The target is glutaminase (glsA) from Synechocystis sp.: MGIGVNSDPKVVHHQSIPKPNAMAIANYRAITTKQWQTWVEAARLQALNGKLPQYIPQLSLVDPGNFALDIGDQNGIIYEAGDTDLTFSLMSVVKPFLWLYILHHRGWQWAEQKVGDRPSHLPFNSVEQLEQDGGYPRNTMVNSGAICLAGHIPGATIEQRCENFLTWLNHTAQCQLWLDQELLASVHSLPNPRNLAIAHLLAAKGYVEDATLALETYNQLCCLSGCLKDLFKLGLMLQCPQPPLQPDTTARVKATMAKAGLYEMSEAFFRRTGFICKSGVSGLILACLPAPSPTIFACYSPPLNEEGNPVAPLALLEFLAEFTSRN

The starting nanobody, numbered sequentially along its chain: EVQLVESGGGLVQPGGSLRLSCAASGFTFSSHGLVWYRQAPGKGRELVAGIFVGGGFNYADSVKGRFTISRDNAKNTLYLQMNSLRPEDTAVYYCGTSHYEYPMYWTITQYWGQGTLVTVSS

Here is the predicted structure of the unmutated complex.
């Protein structure tokens, strides 16, 4: 049985398994430049085994050899590799920040009436999971939850809703994200009957007022784009929130990422490593790492494995996890 | 057992051409990306070219336009066509791949051959 594709999940529920042992606090600054170079070379070799997503034409046209990595904390960059000026879309990496936006502006009591915080045992785009749950989305990292929350961003038009979210995110995280119009056109050029069905079911069950507004707002949010510096700053905002953003709010977002941020492997990976991650099909992983200082891992590499996680960023996280388990 | 055997190296004059081959066995060739590295005397290993399983190529700037990577899945063979050779292309050339054991995502094993020597000299 495979991870992330089947209706029959292999991952044991985390409520029935102890939280991961406290790993020795890793000193990522003690890792030598040679060791980083060796790991990056190995990860990029492994990325040769990955594929670009074919179902979004603009993403299938990127250079599969593109690579950018930053790891660091509030005190600065620990290690940097690749071309950090490369640009990319957030795709699913936007979902934690949509959750953060809704929690910040509407509060948890309102938000829990619209979306859950439980892991899903069916694929991230499953209409069947949403039907089984009576239209109540499992969590914000799956499409049903993200589409639901997108339908609650204020604005008279889809474009105003996207602009309200974008302006807030750029100000709060000190980013320079933008809406990639060519990518949005590529998204529109392909049918997405699962997301359409999700949006209509949400509306039919009263979780959104307007299925079209919710879905199209979600589509635009997924096409928000930036560079590695922006991705790192988004991670820093989660790890080191500044007023008016409350630490409890970012803690709730990170808890959801631990349960659901890497598709079906999320809970098992978190239990084994303590790494809190969100992946995106453009080739991104953003991760919060355990360390004496809140640490951010931001990596871009377009080739994906069969589950849809980027090959090189995941390989690097596996190398880091092995390093911390031995030290 | 994964095996990679390079061949086709030799002595060639500047401006000349060589075609390197890498015969592969012990894994499903068509499901893996492959790479050529080189190592010149006294220098570190350098990526020369890679070929992705899904299509697409990656070339070092120093060889772009002169070298061409290709593969023949029916023969389980990776090739490197080297044209307009220069003395600085003198190196031992290695082919490589990696194996990622699903579902054990932390196990990545790298394989490469013994190499084939290319000497570009008058």
């Amino acid at each position: 049985m495979g991870i992330g594709v089947n209706s029959d999940p292999k991952v044991v529920h985390h409520q029935s398994i102890p939280k991961p042992n406290a790993m020795a606090i890793a000193n990522y600054r003690a890792i030598t430049t040679k060791q980083w170079q060796t790991w990056v070379e190995a990860a990029r070799l492994q990325a040769l085994n990955g594929k670009l997503p074919q179902y979004i034409p603009q993403l299938s046209l990127v250079d599969p050899g593109n690579f950018a990595l930053d790891i660091g904390d509030q005190n600065g960059i620990i290690y940097e590799a690749g071309d950090t000026d490369l640009t990319f879309s957030l795709m699913s990496v936007v979902k934690p920040f949509l959750w953060l936006y809704i929690l910040h502006h509407r509060g948890w009591q309102w938000a829990e009436q619209k979306v859950g915080d439980r892991p899903s045992h069916l694929p991230f785009n499953s209409v069947e999971q949403l039907e089984q749950d009576g239209g109540y989305p499992r969590n914000t990292m799956v499409n049903s939850g993200a589409i639901c929350l997108a339908g609650h961003i204020p604005g008279a038009t889809i474009e105003q809703r996207c602009e309200n979210f974008l302006t807030w995110l750029n100000h709060t995280a000190q980013c320079q994200l933008w809406l990639d119009q060519e990518l949005l056109a590529s998204v529109h050029s392909l049918p997405n009957p699962r997301n359409l069905a999700i949006a209509h079911l949400l509306a039919a069950k009263g979780y959104v007022e307007d299925a079209t507004l919710a879905l199209e707002t979600y589509n635009q949010l997924c096409c928000l784009s930036g560079c590695l510096k922006d991705l790192f700053k988004l991670g820093l905002m989660l790890q080191c929130p500044q007023p008016p953003l409350q630490p409890d709010t970012t803690a709730r977002v990170k808890a959801t990422m631990a349960k659901a941020g890497l598709y079906e492997m999320s809970e098992a990976f978190f239990r084994r490593t303590g790494f809190i991650c969100k992946s995106g099909v453009s080739g991104l992983i953003l991760a919060c790492l355990p360390a004496p200082s809140p640490t951010i891992f931001a990596c871009y590499s377009p080739p994906l494995n069969e589950e849809g996680n980027p090959v090189a960023p995941l390989a690097l996280l596996e190398f880091l996890a092995e390093f911390t388990s031995r030290n | 057992e994964v095996q990679l055997v390079e061949s086709g190296g030799g002595l060639v004059q500047p401006g000349g051409s060589l075609r390197l081959s890498c015969a592969a066995s012990g894994f499903t060739f068509s499901s893996h990306g492959l790479v050529w590295y080189r190592q010149a005397p006294g220098k570190g290993r350098e990526l020369v070219a890679g070929i992705f399983v899904g299509g697409g190529f990656n070339y070092a700037d120093s060889v772009k336009g002169r070298f061409t990577i290709s593969r023949d899945n029916a023969k389980n063979t990776l090739y490197l066509q080297m044209n307009s050779l220069r003395p600085e292309d003198t190196a031992v050339y290695y082919c490589g791949t990696s194996h990622y054991e699903y579902p054990m995502y932390w196990t990545i094993t790298q394989y490469w051959g013994q190499g084939t020597l290319v000497t570009v000299s008058s």

Every structure and outcome described here is computed, and none has been measured in an experiment.

The first round swaps G to M at binder position 33, in CDR1, and N to A at position 58, in CDR2. The G33 backbone hydrogen-bonds to target N49, while N58 has no regular partner. As a result of these swaps, predicted affinity decreases sharply. The variant cannot be placed reliably on the target and is dropped. Methionine may crowd the approach to N49, though either swap could be responsible.

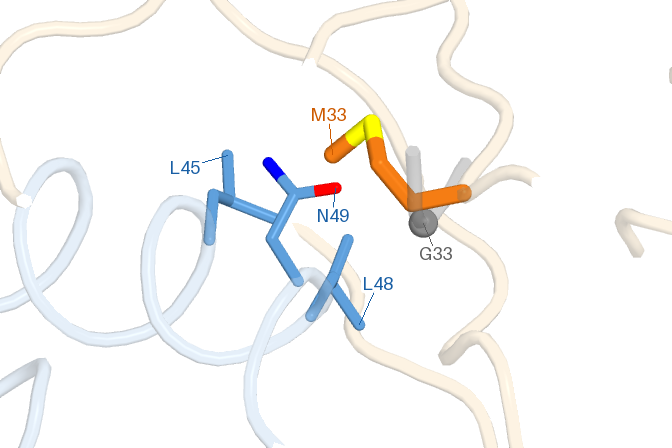
G to M at position 33, with the old side chain gray, the new one orange, and target L45, L48 and N49 blue. These views use one predicted model apiece and draw its polar contacts as dashes; the discussion ignores those that don't recur across predictions.

Next, in CDR3, come P to M at position 103 and Y to N at position 105. P103 makes no lasting contact, whereas Y105 rests against target M265 and E318 and hydrogen-bonds to E307. Predicted binding after these swaps is about unchanged, so the starting design stays. Neither new residue engages the target, the binder shifts, and its Y100 leaves target Q46. The contacts do not explain why these losses cost so little.

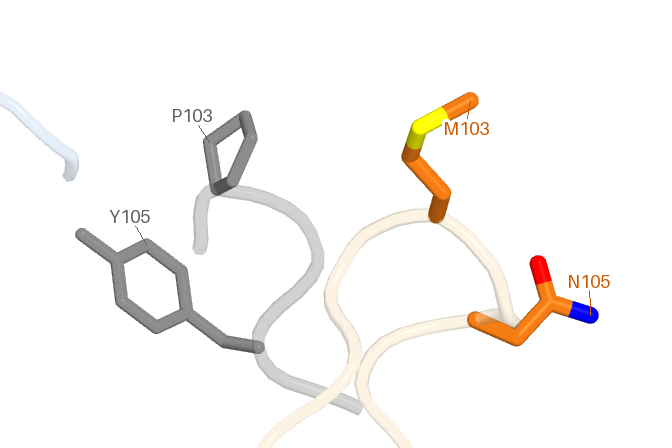
P to M at position 103 and Y to N at 105, with the old binder overlaid on the new pose.

This round swaps G to F at position 50 and N to T at position 58, both in CDR2. Binder G50 grazes target L48, and N58 is unengaged. The sequence containing both swaps is predicted to bind more loosely and is set aside. No dependable pose emerges, perhaps because a phenyl ring needs more room than the glycine site offers.

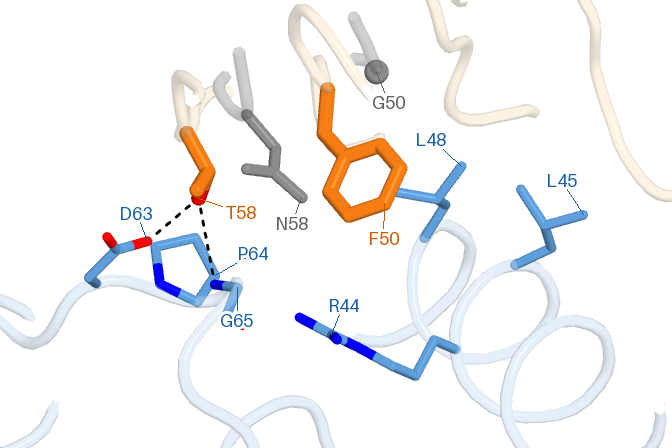
G to F at position 50 and N to T at 58, with target L45, L48, D63 and G65.

The next pair is N to S at position 58 and W to A at position 106. N58 has no partner, while W106, in CDR3, lies against target R272 and E318. As a result of the pair, predicted affinity increases greatly, making this the best design so far. S58 brushes target G65, A106 makes no consistent contact, and the binder shifts so that its Y105 trades target M265 for A315. Smaller side chains may let the binder settle more comfortably, but neither swap can be credited alone.

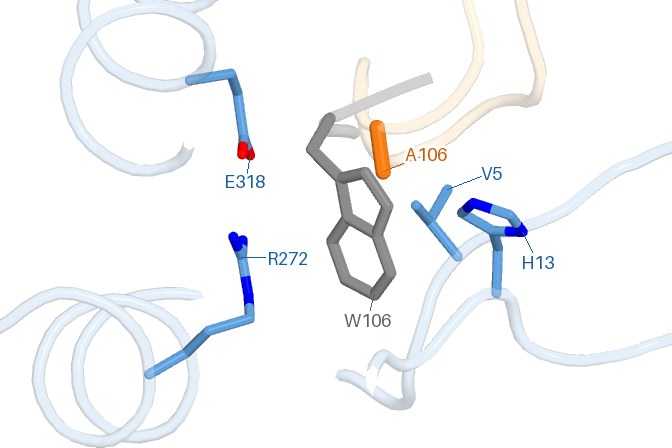
W to A at position 106, with target V5, H13, R272 and E318.

With S58 and A106 carried forward, V is swapped to G at position 35, in CDR1. The valine sits against target L45 and L48. Modelled binding after this swap is greatly reduced, and valine stays. The variant has no trustworthy placement. Removing the side chain probably leaves the two leucines uncovered, and glycine may also loosen the backbone.

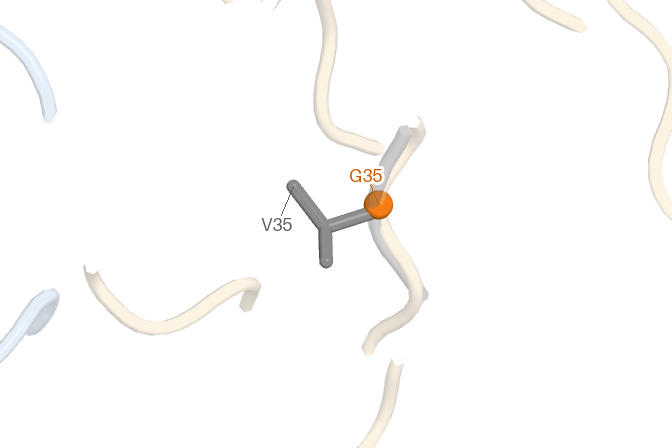
V to G at position 35, with the old binder overlaid on the new pose.

Another single swap takes Y to Q at position 100, where the CDR3 tyrosine leans on target Q46. The sequence containing Q100 is predicted to bind far more loosely than the best design so far, so tyrosine remains. The new pose is uncertain. Flexible glutamine may be a poor substitute for a flat ring, whether in covering the target or in supporting the loop.

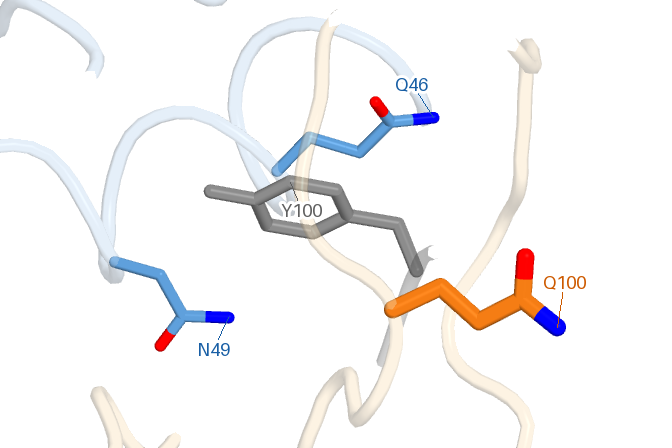
Y to Q at position 100, with target Q46 and N49.

The following round combines H to T at position 32, in CDR1, with S back to N at position 58. H32 lightly contacts target N49, as S58 does target G65. As a result of the combination, predicted affinity falls steeply, and neither swap is kept. No reliable pose is found. The loss fits a preference for serine over asparagine at 58, although the change at 32 may also matter.

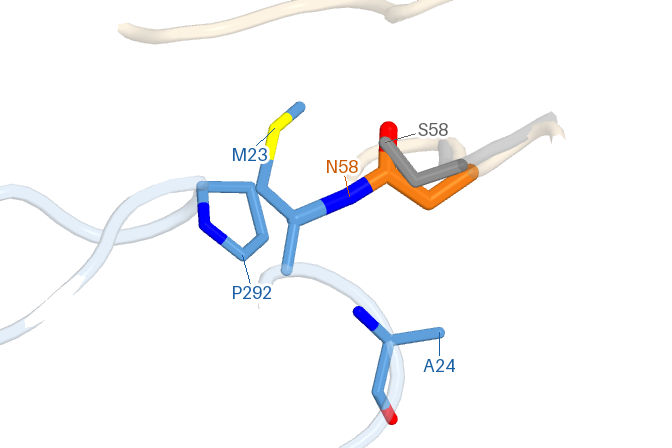
S to N at position 58, with the old binder overlaid on the new pose and target M23, A24 and P292 drawn.

Now V is swapped to N at position 35, the site facing target L45 and L48. Computed binding after this swap is reduced, so it is discarded. N35 retains only the contact with L45, and the binder moves. Its Y37 and L47 reach target L45, and the L47 backbone hydrogen-bonds to target E41. Meanwhile binder S98 loses target L45 and its hydrogen bond to Q46, and binder Y105 leaves target A315. A polar amide probably suits the leucine patch poorly.

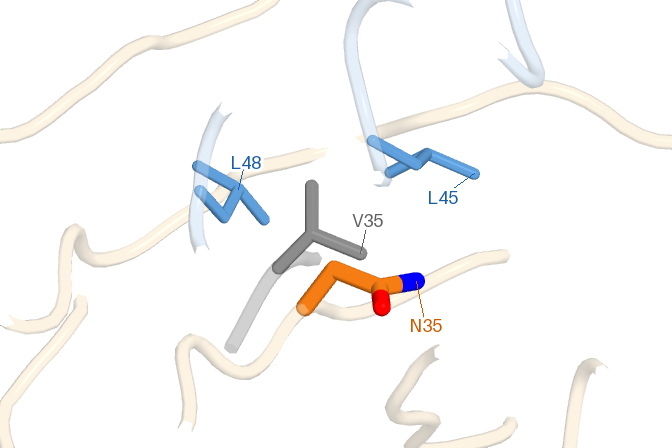
V to N at position 35, with target L45 and L48.

At the same position, the next round swaps V to A, again replacing the valine that meets target L45 and L48. The sequence containing A35 is predicted to bind more tightly and becomes the best design so far. Alanine only skims the leucines, and binder I108 takes over target A315 from binder Y105. Taken with glycine and asparagine, this suggests that the site favors a small nonpolar side chain, with one methyl group being enough.

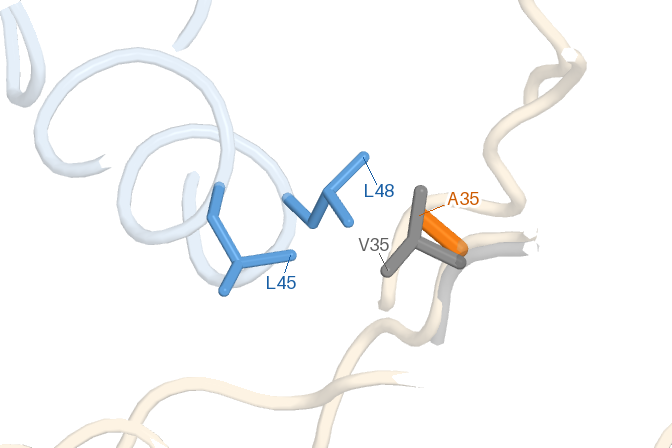
V to A at position 35, with target L45 and L48.

On that design come Y to E at position 105 and I to H at position 108. Y105 has only glancing contact with target R272 and E318, while I108 nestles against target A315 and F319. As a result of these CDR3 swaps, expected affinity decreases sharply, and both are dropped. The binder's placement becomes unclear. Histidine may be too polar for the hydrophobic patch, and glutamate may be repelled by target E318, but their effects cannot be separated.

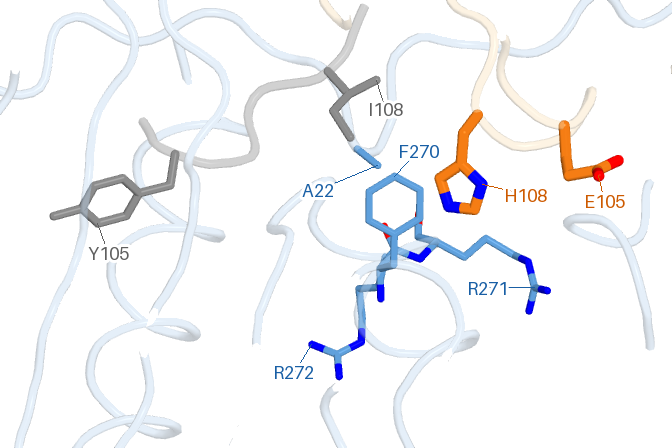
Y to E at position 105 and I to H at 108, with the old binder overlaid on the new pose and target F270, R271 and R272 drawn.

The next round swaps F to M at position 52, in CDR2, and G to A at position 96, in CDR3. F52 contacts target A47, L48, P64, G65 and P303, while G96 just reaches target L45. Predicted binding after these swaps improves, and both are carried forward. In a shifted pose, M52 lies among target L48, K51, P64 and P303, A96 presses on target L45, and binder S58 hydrogen-bonds to target D63. Binder V53 and W112 lose target K51 and L45, respectively. Methionine's flexibility, alanine's added methyl group or both may improve the fit.

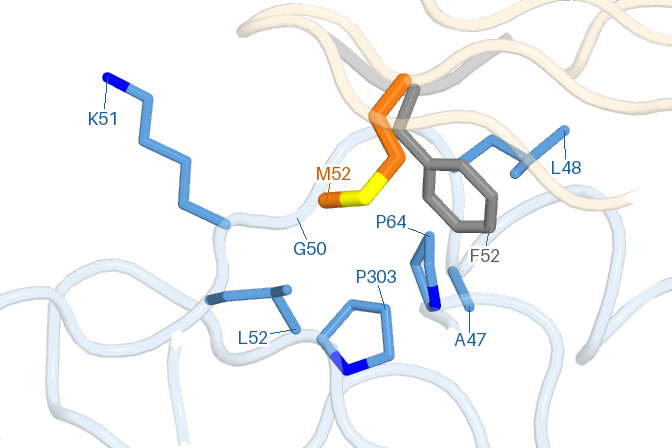
F to M at position 52, with target L48, K51, P64, P303 and their neighbors.

Then M is swapped to T at position 104, where the CDR3 methionine has no stable partner. The sequence containing T104 is predicted to bind more tightly and is now the best design so far. Threonine hydrogen-bonds to target E318, and neighboring binder Y105 gains contacts with target Q46, V311 and A315. The short polar side chain plausibly anchors the loop and helps seat the tyrosine.

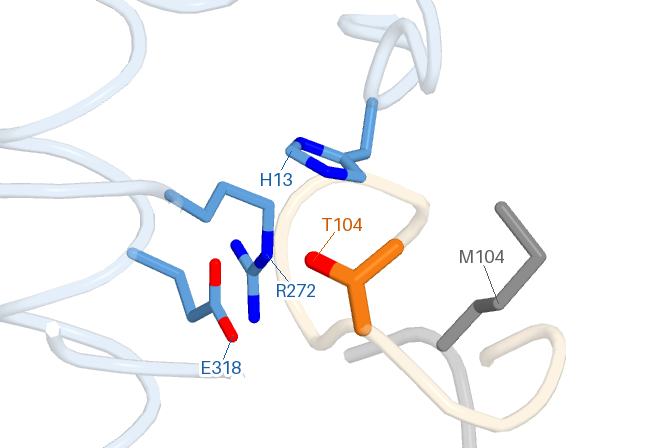
M to T at position 104, with target H13, R272 and E318.

This round pairs A to L at position 35 with E to Y at position 101. A35 skims target L45 and L48, and E101, in CDR3, forms a salt bridge with target K10. As a result of the pair, modelled affinity drops greatly, so neither swap stays. The variant finds no convincing pose. Leucine may overfill a site that favors alanine, and tyrosine cannot make the salt bridge, so either could contribute.

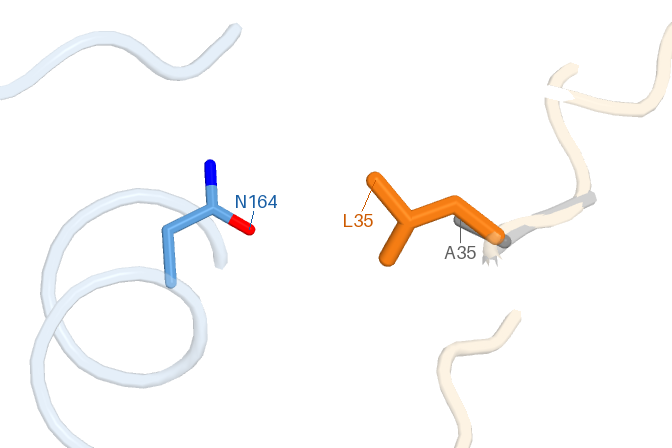
A to L at position 35, with the old binder overlaid on the new pose and target N164 drawn.

Next come S to W at position 98 and T to Y at position 104, both in CDR3. S98 sits against target L45 and Q46, hydrogen-bonding to Q46 and, through the backbone, to N49. T104 hydrogen-bonds to target E318. Predicted binding after these swaps is much reduced, and both are discarded. No pose can be assigned with confidence. Bulky rings probably cannot reproduce the close hydrogen bonding of the small residues, though the share of each swap is unknown.

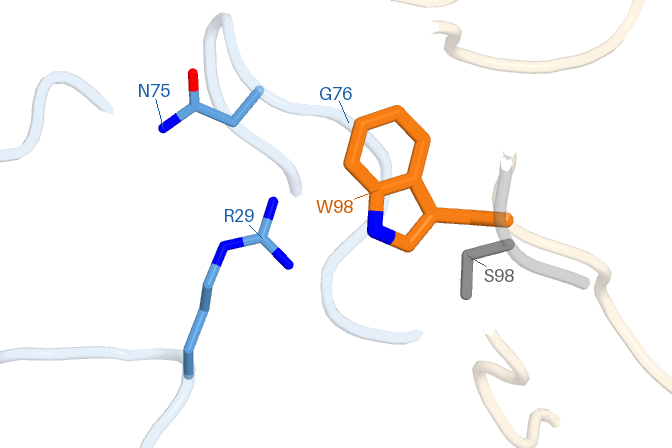
S to W at position 98, with the old binder overlaid on the new pose and target R29, N75 and G76 drawn.

In CDR2, S is swapped to T at position 58. The serine hydrogen-bonds to target D63 and to the backbone of target G65. The sequence containing T58 is predicted to bind slightly more tightly than the best design so far, and the swap is kept. Threonine preserves the bond to D63 and rests against G65 in place of bonding to it, while binder Y100 loses target Q46. The extra methyl group may give a marginally snugger fit.

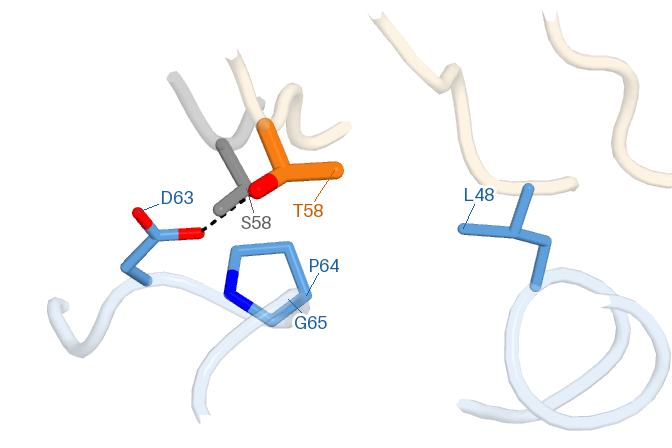
S to T at position 58, with target L48, D63, P64 and G65.

The best design overall carries A35, M52, T58, A96, T104 and A106. It has a confidently modelled interface and is predicted to bind far more tightly than the start.

Its sequence is: EVQLVESGGGLVQPGGSLRLSCAASGFTFSSHGLAWYRQAPGKGRELVAGIMVGGGFTYADSVKGRFTISRDNAKNTLYLQMNSLRPEDTAVYYCATSHYEYPTYATITQYWGQGTLVTVSS

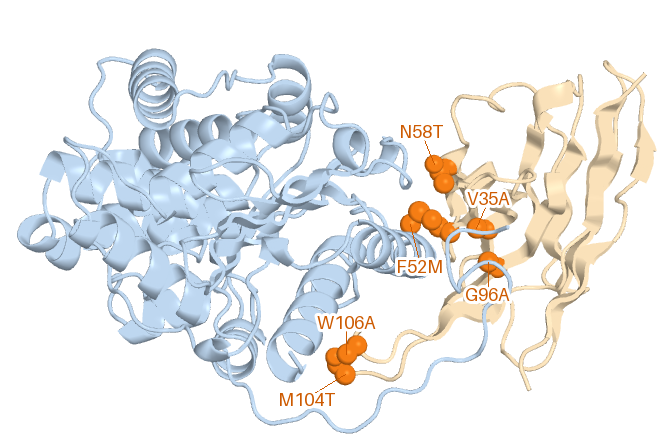
The whole final complex, with the target pale blue, the binder pale orange, and side chains that differ from the start as orange spheres.

The predictions favor a binder that meets the target helix bearing L45, Q46, L48 and N49 with small residues. That means alanine at 35, serine at 98 to hydrogen-bond with target Q46, and backbone hydrogen bonds from binder G33 and V53. Binder A96 touches this helix, and M52 spans target L48 and the loops holding P64 and P303, although these two are supported only as a pair. Around this core, binder R45 forms a salt bridge with target E41, binder W112 lies against the same glutamate, and binder Q110 covers target A42 and L45.

Opposite the target's acidic D63 and E318, the predictions favor short hydroxyl-bearing side chains, with threonine at binder positions 58 and 104. Binder Y105 and I108 supply aromatic and nonpolar surface to the target helix running from V311 to F319, and the small A106 meets target E322.

The clearest things to avoid, as modelled, are glycine or asparagine at 35 and glutamine at 100. Bulky residues at 33, 35, 50, 98 and 104, the loss of E101, and E105 combined with H108 also look unfavorable, but that evidence comes only from paired swaps.